Minibinder designs against a MoaD/ThiS family protein

The target was a MoaD/ThiS family protein from Aminivibrio.

Target sequence: MQYTVRFFGVLAMNLGVTSGEAVVLELPENPVYGDVLDGIRERFAGHIPPSMWDEEAGCLHRGILAFGADGKFLARNRDLPLPGGGEVRFHLPLSGG

Starting binder sequence: MSFEELDKYGLQPIFAKRIPKDSGFDAEEFKRKAIEKAAERGILVPVEVGDDDDDYLQVVVFMASESLEDIAFVLKLAKELLQ

A model of the two together, with the target as the first chain:
């Protein structure tokens, strides 16, 4: 199935896409968050800076926020079922801890 | 807030903080105070709170303004409310 991801700000620059540009991934039916993360790794293979990825967790780095189609924050859990909206957005906030 | 609403108002996350779930943090009180204080200054700051992992919540404050003065105000407000 087709799933959309968008990267904003510096994340987009690091991946060589325009901020907010739709990047379409082909995922299994009934995808989980891990399928999105794996799709991102495949789509941008060789272009993901080490600072963007957490190899131990198999996720993007903890400082990167992920939001599902309902605008709610996605926990860093690869088994998380995705809502039916077909889109995830990624941001790096200006400040935080 | 939906992606459509975030796009309509140009809202982006400017502040995020991980909060231990066992800290006694009152998410609804934080949201209410942040929105109320920002609104006194005419600033829209939606707040989302959700799980980061088993032990932590993630608090995220959104903002639309490109004013550095307003951004600084909201960042200070968020940090003060989390003390």

All structures here were predicted, and every binding outcome was computed from their interfaces rather than measured.

Trial 1 made the swap Phe3Arg in the starting binder, the first parent, and predicted binding fell sharply. Phe3, in the binder's first helix, had rested against target Phe67, Gly68, Ala69, Glu87 and Arg89. The arginine variant could not be placed reliably on the target. Losing the ring while bringing a positive charge near target Arg89 may explain this.

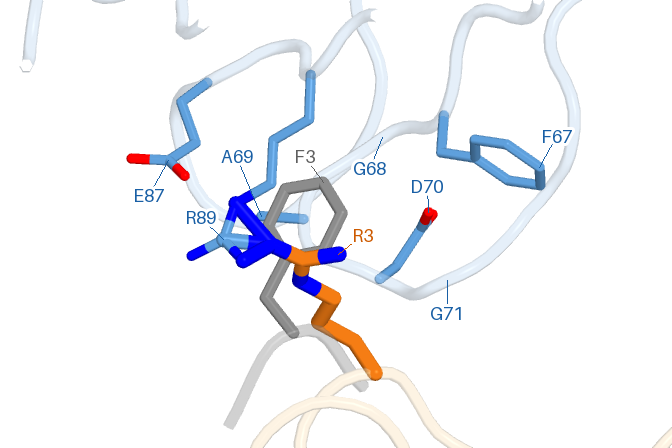
Phe3Arg beside target Phe67, Gly68, Glu87 and Arg89, with the old side chain gray, the new one orange and target residues blue. The close-ups each come from a single predicted structure, whose polar contacts are dashed; the text goes by what most predictions agree on, which may be fewer bonds.

Trial 2 tried Phe3Asn, and computed binding stayed about level, so the parent was kept. Asparagine lost the contact with target Phe67, still touched Ala69 and Arg89, and hydrogen-bonded to Glu87 and the Gly68 backbone. These polar bonds apparently made up for the missing ring.

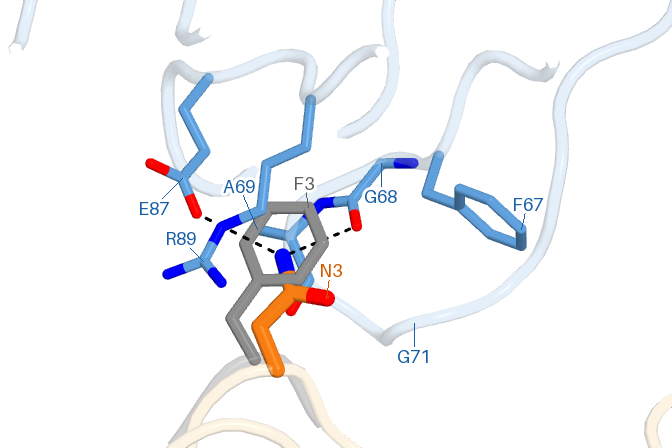
Phe3Asn with target Phe67, Gly68, Ala69, Glu87 and Arg89.

In trial 3, Val60Ile was predicted to bind far better and became the parent. On the binder's third strand, valine had reached only target Leu65, whereas isoleucine also reached Phe67 and Phe73. The extra carbon probably filled out this hydrophobic patch while keeping the branched shape that suits a strand. Binder Glu48 and Asp52 also gained contacts with target Phe73.

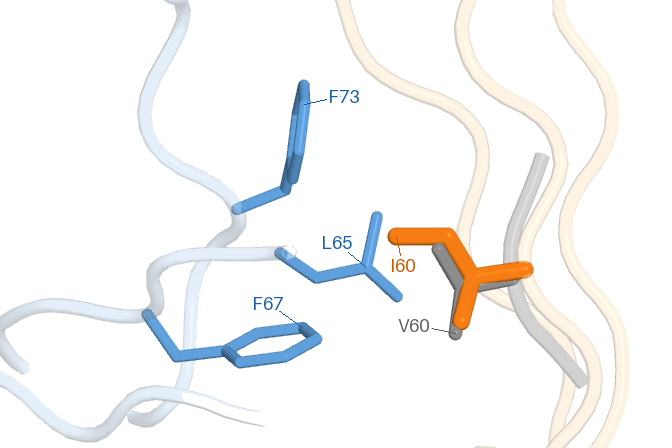
Val60Ile with target Leu65, Phe67 and Phe73.

Trial 4, Ala16Gln, gave a design much less likely to bind, by the model. Ala16, on the binder's first strand, had sat against target Leu65 and Pro93 and made backbone hydrogen bonds with Ser95 and Gly97 in the target's C-terminal tail. No dependable complex emerged with glutamine, which was probably too long to fit beside the paired strands.

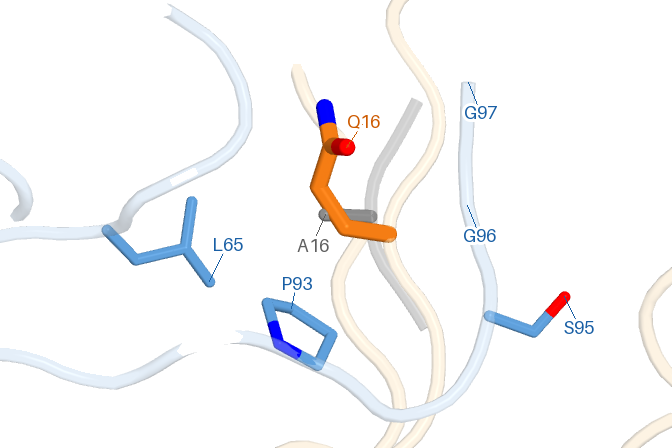
Ala16Gln with target Leu65, Pro93, Ser95 and Gly97.

With Gln58Met in trial 5, computed binding went up, and the swap was carried forward. Both side chains lay against target Leu65 and Phe73 from the binder's third strand. The likely gain was in chemistry, as a flexible nonpolar chain suits those partners better than an amide that must shed water. Binder Arg18 also picked up a backbone hydrogen bond with target Gly97.

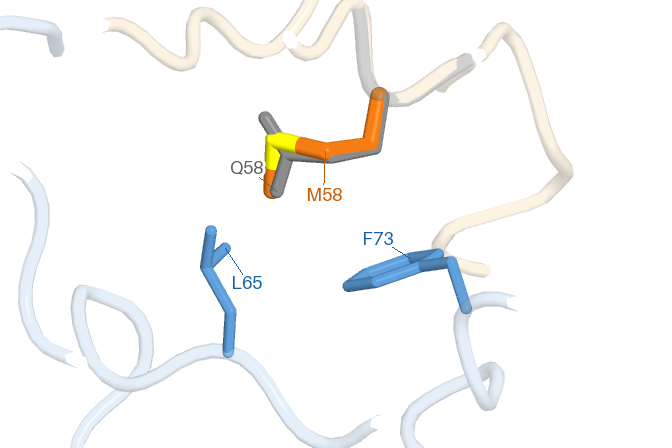
Gln58Met with target Leu65 and Phe73.

Trial 6 introduced Pro13Phe, which was predicted to bind far worse. Pro13, on the binder's first strand, had nestled against target Leu65, Phe67 and His91. The variant had no trustworthy placement. Although phenylalanine is hydrophobic, it may have been too bulky, and it lacked proline's restraint on the backbone.

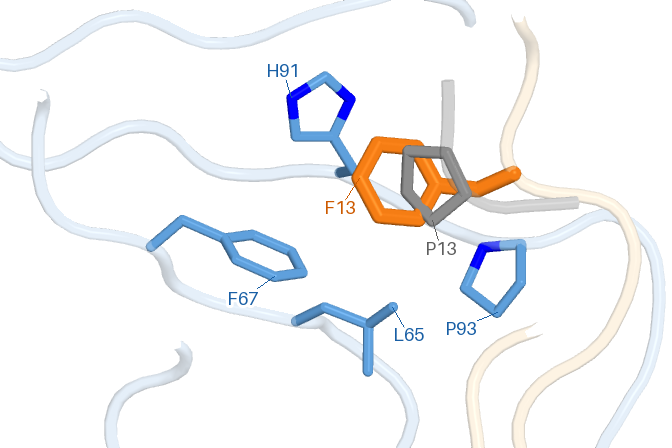
Pro13Phe with target Leu65, Phe67, His91 and Pro93.

Trial 7 combined Asp7Thr, Pro13Glu and Asp53Met, and computed binding dropped steeply. In the parent, binder Asp7 and Asp53 had formed salt bridges with target Arg89 and Arg62, respectively. The swaps removed both acids and put a charge where proline had met a largely nonpolar surface. The model found no convincing complex, and any of the three could have been responsible.

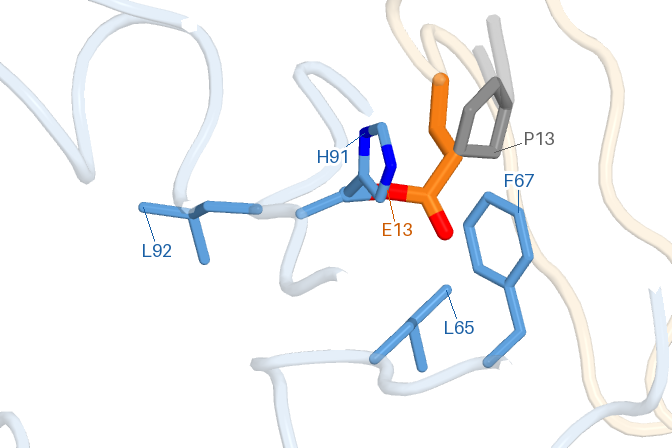
Pro13Glu with target Leu65, Phe67 and His91.

Phe15Leu, in trial 8, left the design less likely to bind, by the model. On the binder's first strand, the ring had covered target Ser95 and Gly96, while leucine reached only Ser95. Binder Ala16 also lost touch with target Pro93, binder Leu75 with target Ser95, and binder Asp52 lost its backbone bond to target Arg76. A broad, flat ring may seat the tail better.

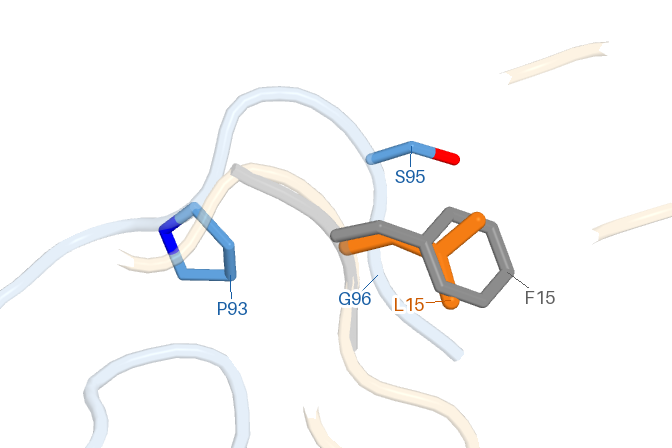
Phe15Leu with target Pro93, Ser95 and Gly96.

Trial 9 tested Ala16Leu, and predicted binding was again far below the parent's. Alanine's snug contacts with target Leu65 and Pro93 gave way to a complex too uncertain to interpret. Since polar glutamine and nonpolar leucine fared alike, size was the likelier problem.

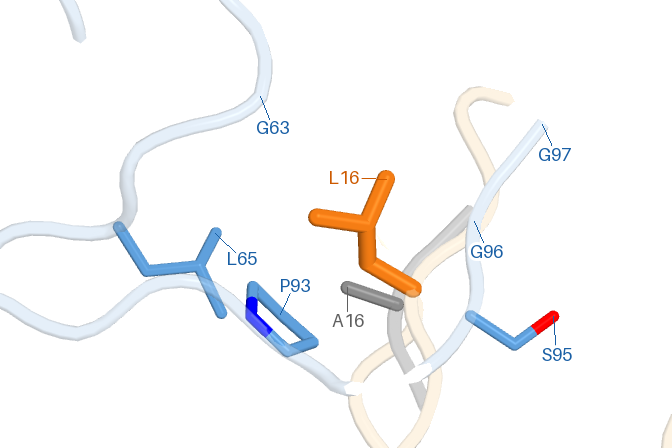
Ala16Leu with target Leu65, Pro93, Ser95 and Gly97.

Trial 10 brought together Ala16Ser, Lys17Arg and Glu48Gln; the result was predicted to bind better and became the parent. Small Ser16 kept the contact with target Leu65 and both backbone bonds to the tail, though not the contact with Pro93. Arg17 lay against target Gly97, which lysine had only grazed. On the binder's second strand, Gln48 gave up glutamate's packing against target Lys72 and Phe73, kept the hydrogen bond to the Phe73 backbone and added one to the Gly71 backbone. An amide can donate hydrogen bonds, which may have helped, but no single swap could be credited. Binder Asp52 also came to rest against target Arg76, while binder Phe15 lost target Gly96.

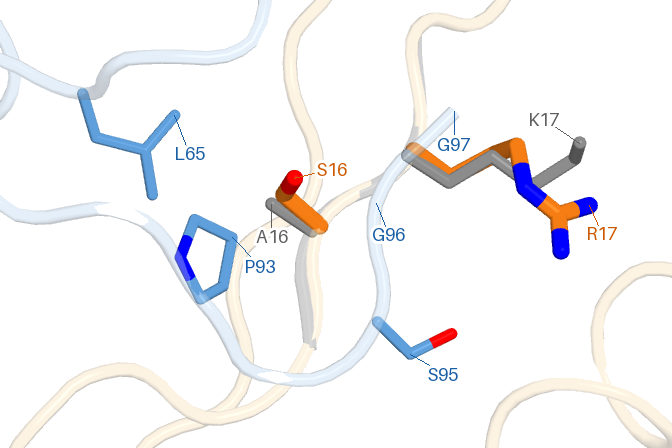
Ala16Ser and Lys17Arg with target Leu65, Pro93, Ser95 and Gly97.

In trial 11, Phe3Tyr lowered computed binding. Tyrosine kept all of the ring's target partners, added Ala69, and hydrogen-bonded to the backbones of Phe67, Gly68 and Arg89. These contacts did not explain the decline, though burying the hydroxyl may have cost more than its bonds returned.

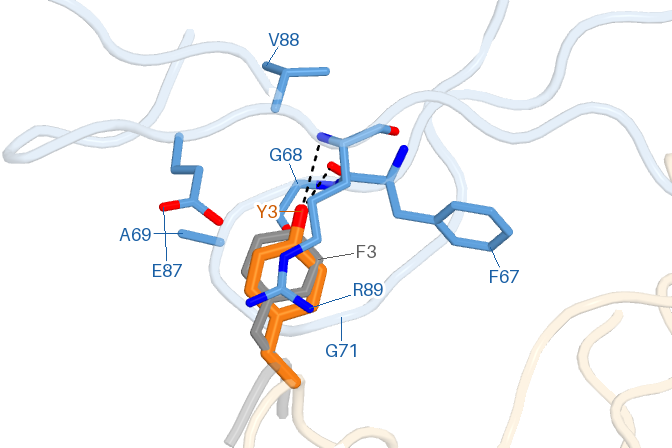
Phe3Tyr with target Phe67, Gly68, Ala69 and Arg89.

Trial 12 made Met1Val, Gln12Met and Gln48Glu, and the variant was predicted to bind worse. Binder residue 1 only skimmed target Asp70 and Gly71 in either form. Met12 settled against target Phe8 and His91, where glutamine had just brushed His91. Glu48 regained its packing against target Lys72 and Phe73 but lost the bond to Gly71. This fitted a preference for glutamine at 48, although the other swaps left that unproven.

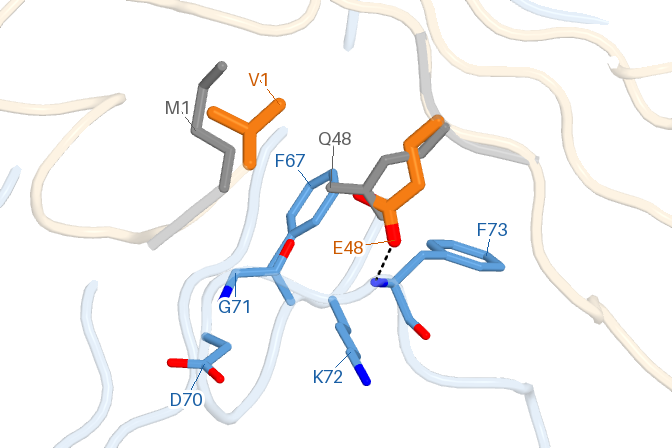
Gln48Glu and Met1Val with target Asp70, Gly71, Lys72 and Phe73.

Arg17Leu, in trial 13, made the design far less likely to bind, by the model. Both residues touched target Gly97, but binder Asp52 lost its packing against target Arg76, and binder Met58 lost target Leu65. Gly97 ends the target chain, so a positive side chain, whether arginine or the earlier lysine, may have complemented its terminal carboxylate. No such salt bridge was identified, however.

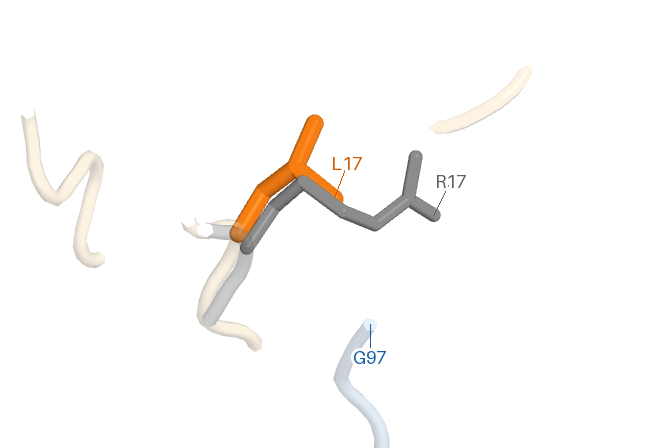
Arg17Leu with target Gly97.

Trial 14 tried Pro13Arg, and computed binding went down a long way. Arginine held none of proline's contacts with target Leu65, Phe67 and His91, and the binder shifted. Binder Ile14 moved from target Leu94 onto Phe67 and Pro93, and the salt bridge from binder Asp7 to target Arg89 broke. As with the other replacements, the site seemed to need proline's compact, rigid shape.

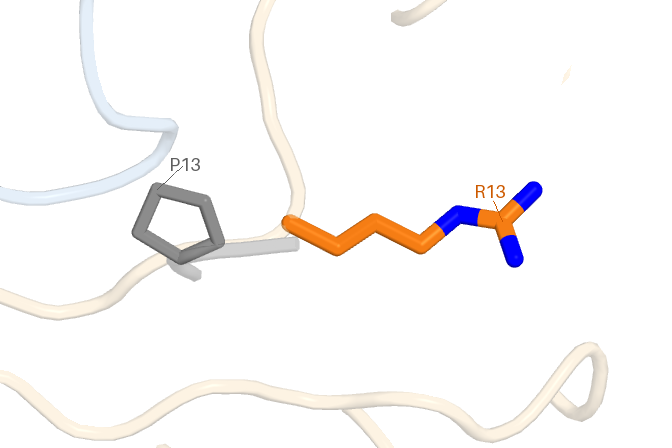
Pro13Arg with the old binder laid onto the new pose, where no target residue is close enough to be drawn.

Trial 15 combined Met1Pro, Phe3Asn and Met63Ile, and was predicted to bind much worse. Pro1 only grazed target Gly71, and binder residue 63 had no consistent target contact before or after. Asn3 bonded to the backbones of target Gly68 and Ala69 and still touched Arg89, but lost Phe67, Gly71 and Glu87. Phe3Asn alone had been neutral in an earlier parent, so the loss could have come from the other swaps or the changed background.

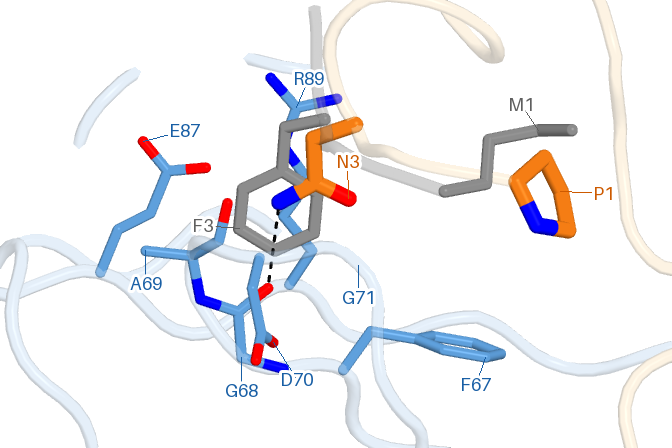
Phe3Asn and Met1Pro with target Phe67, Gly68, Ala69, Gly71 and Arg89.

In trial 16, Met1His, Pro13Leu and Phe15Asp together sent computed binding far down. Met1 had been marginal to the interface, but Pro13 had met target Leu65, Phe67 and His91, and Phe15 had covered target Ser95. The variant could not be positioned with any certainty. Earlier single swaps made positions 13 and 15 the likelier causes.

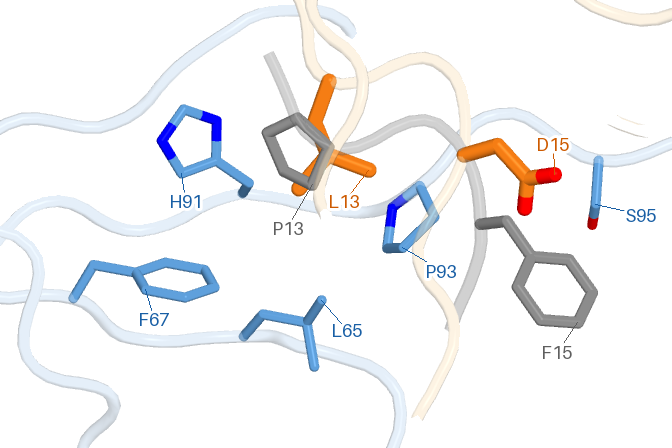
Pro13Leu and Phe15Asp with target Leu65, Phe67, His91 and Ser95.

The best design overall came from trial 10 and carried Ala16Ser, Lys17Arg, Glu48Gln, Gln58Met and Val60Ile. Its interface was modelled with confidence, and it was predicted to bind far better than the starting binder.

Final binder sequence: MSFEELDKYGLQPIFSRRIPKDSGFDAEEFKRKAIEKAAERGILVPVQVGDDDDDYLMVIVFMASESLEDIAFVLKLAKELLQ

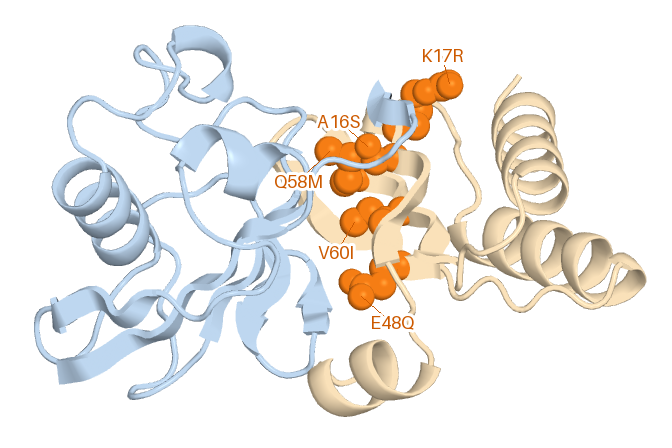
The whole final complex, with the target pale blue, the binder pale orange and side chains that differ from the start as orange spheres.

The predictions favored nonpolar cover over target Leu65, Phe67 and Phe73, supplied by binder Met58 and Ile60 alongside Pro13 and the untested Phe62. They also favored a binder strand paired with the target's tail through the backbones of residues 14, 16 and 18, with an aromatic ring at 15, a small alanine or serine at 16, and a positive side chain at 17. Around this core, the best design kept Phe3 against target Phe67 and Gly68, Asp7 bridged to target Arg89, and Gln48 bonded to the target backbone, though positions 7 and 48 were never tested alone. The changes to avoid, by the model, were replacing Pro13, putting a large side chain at 16, using leucine at 15 or 17, and using arginine or tyrosine at 3.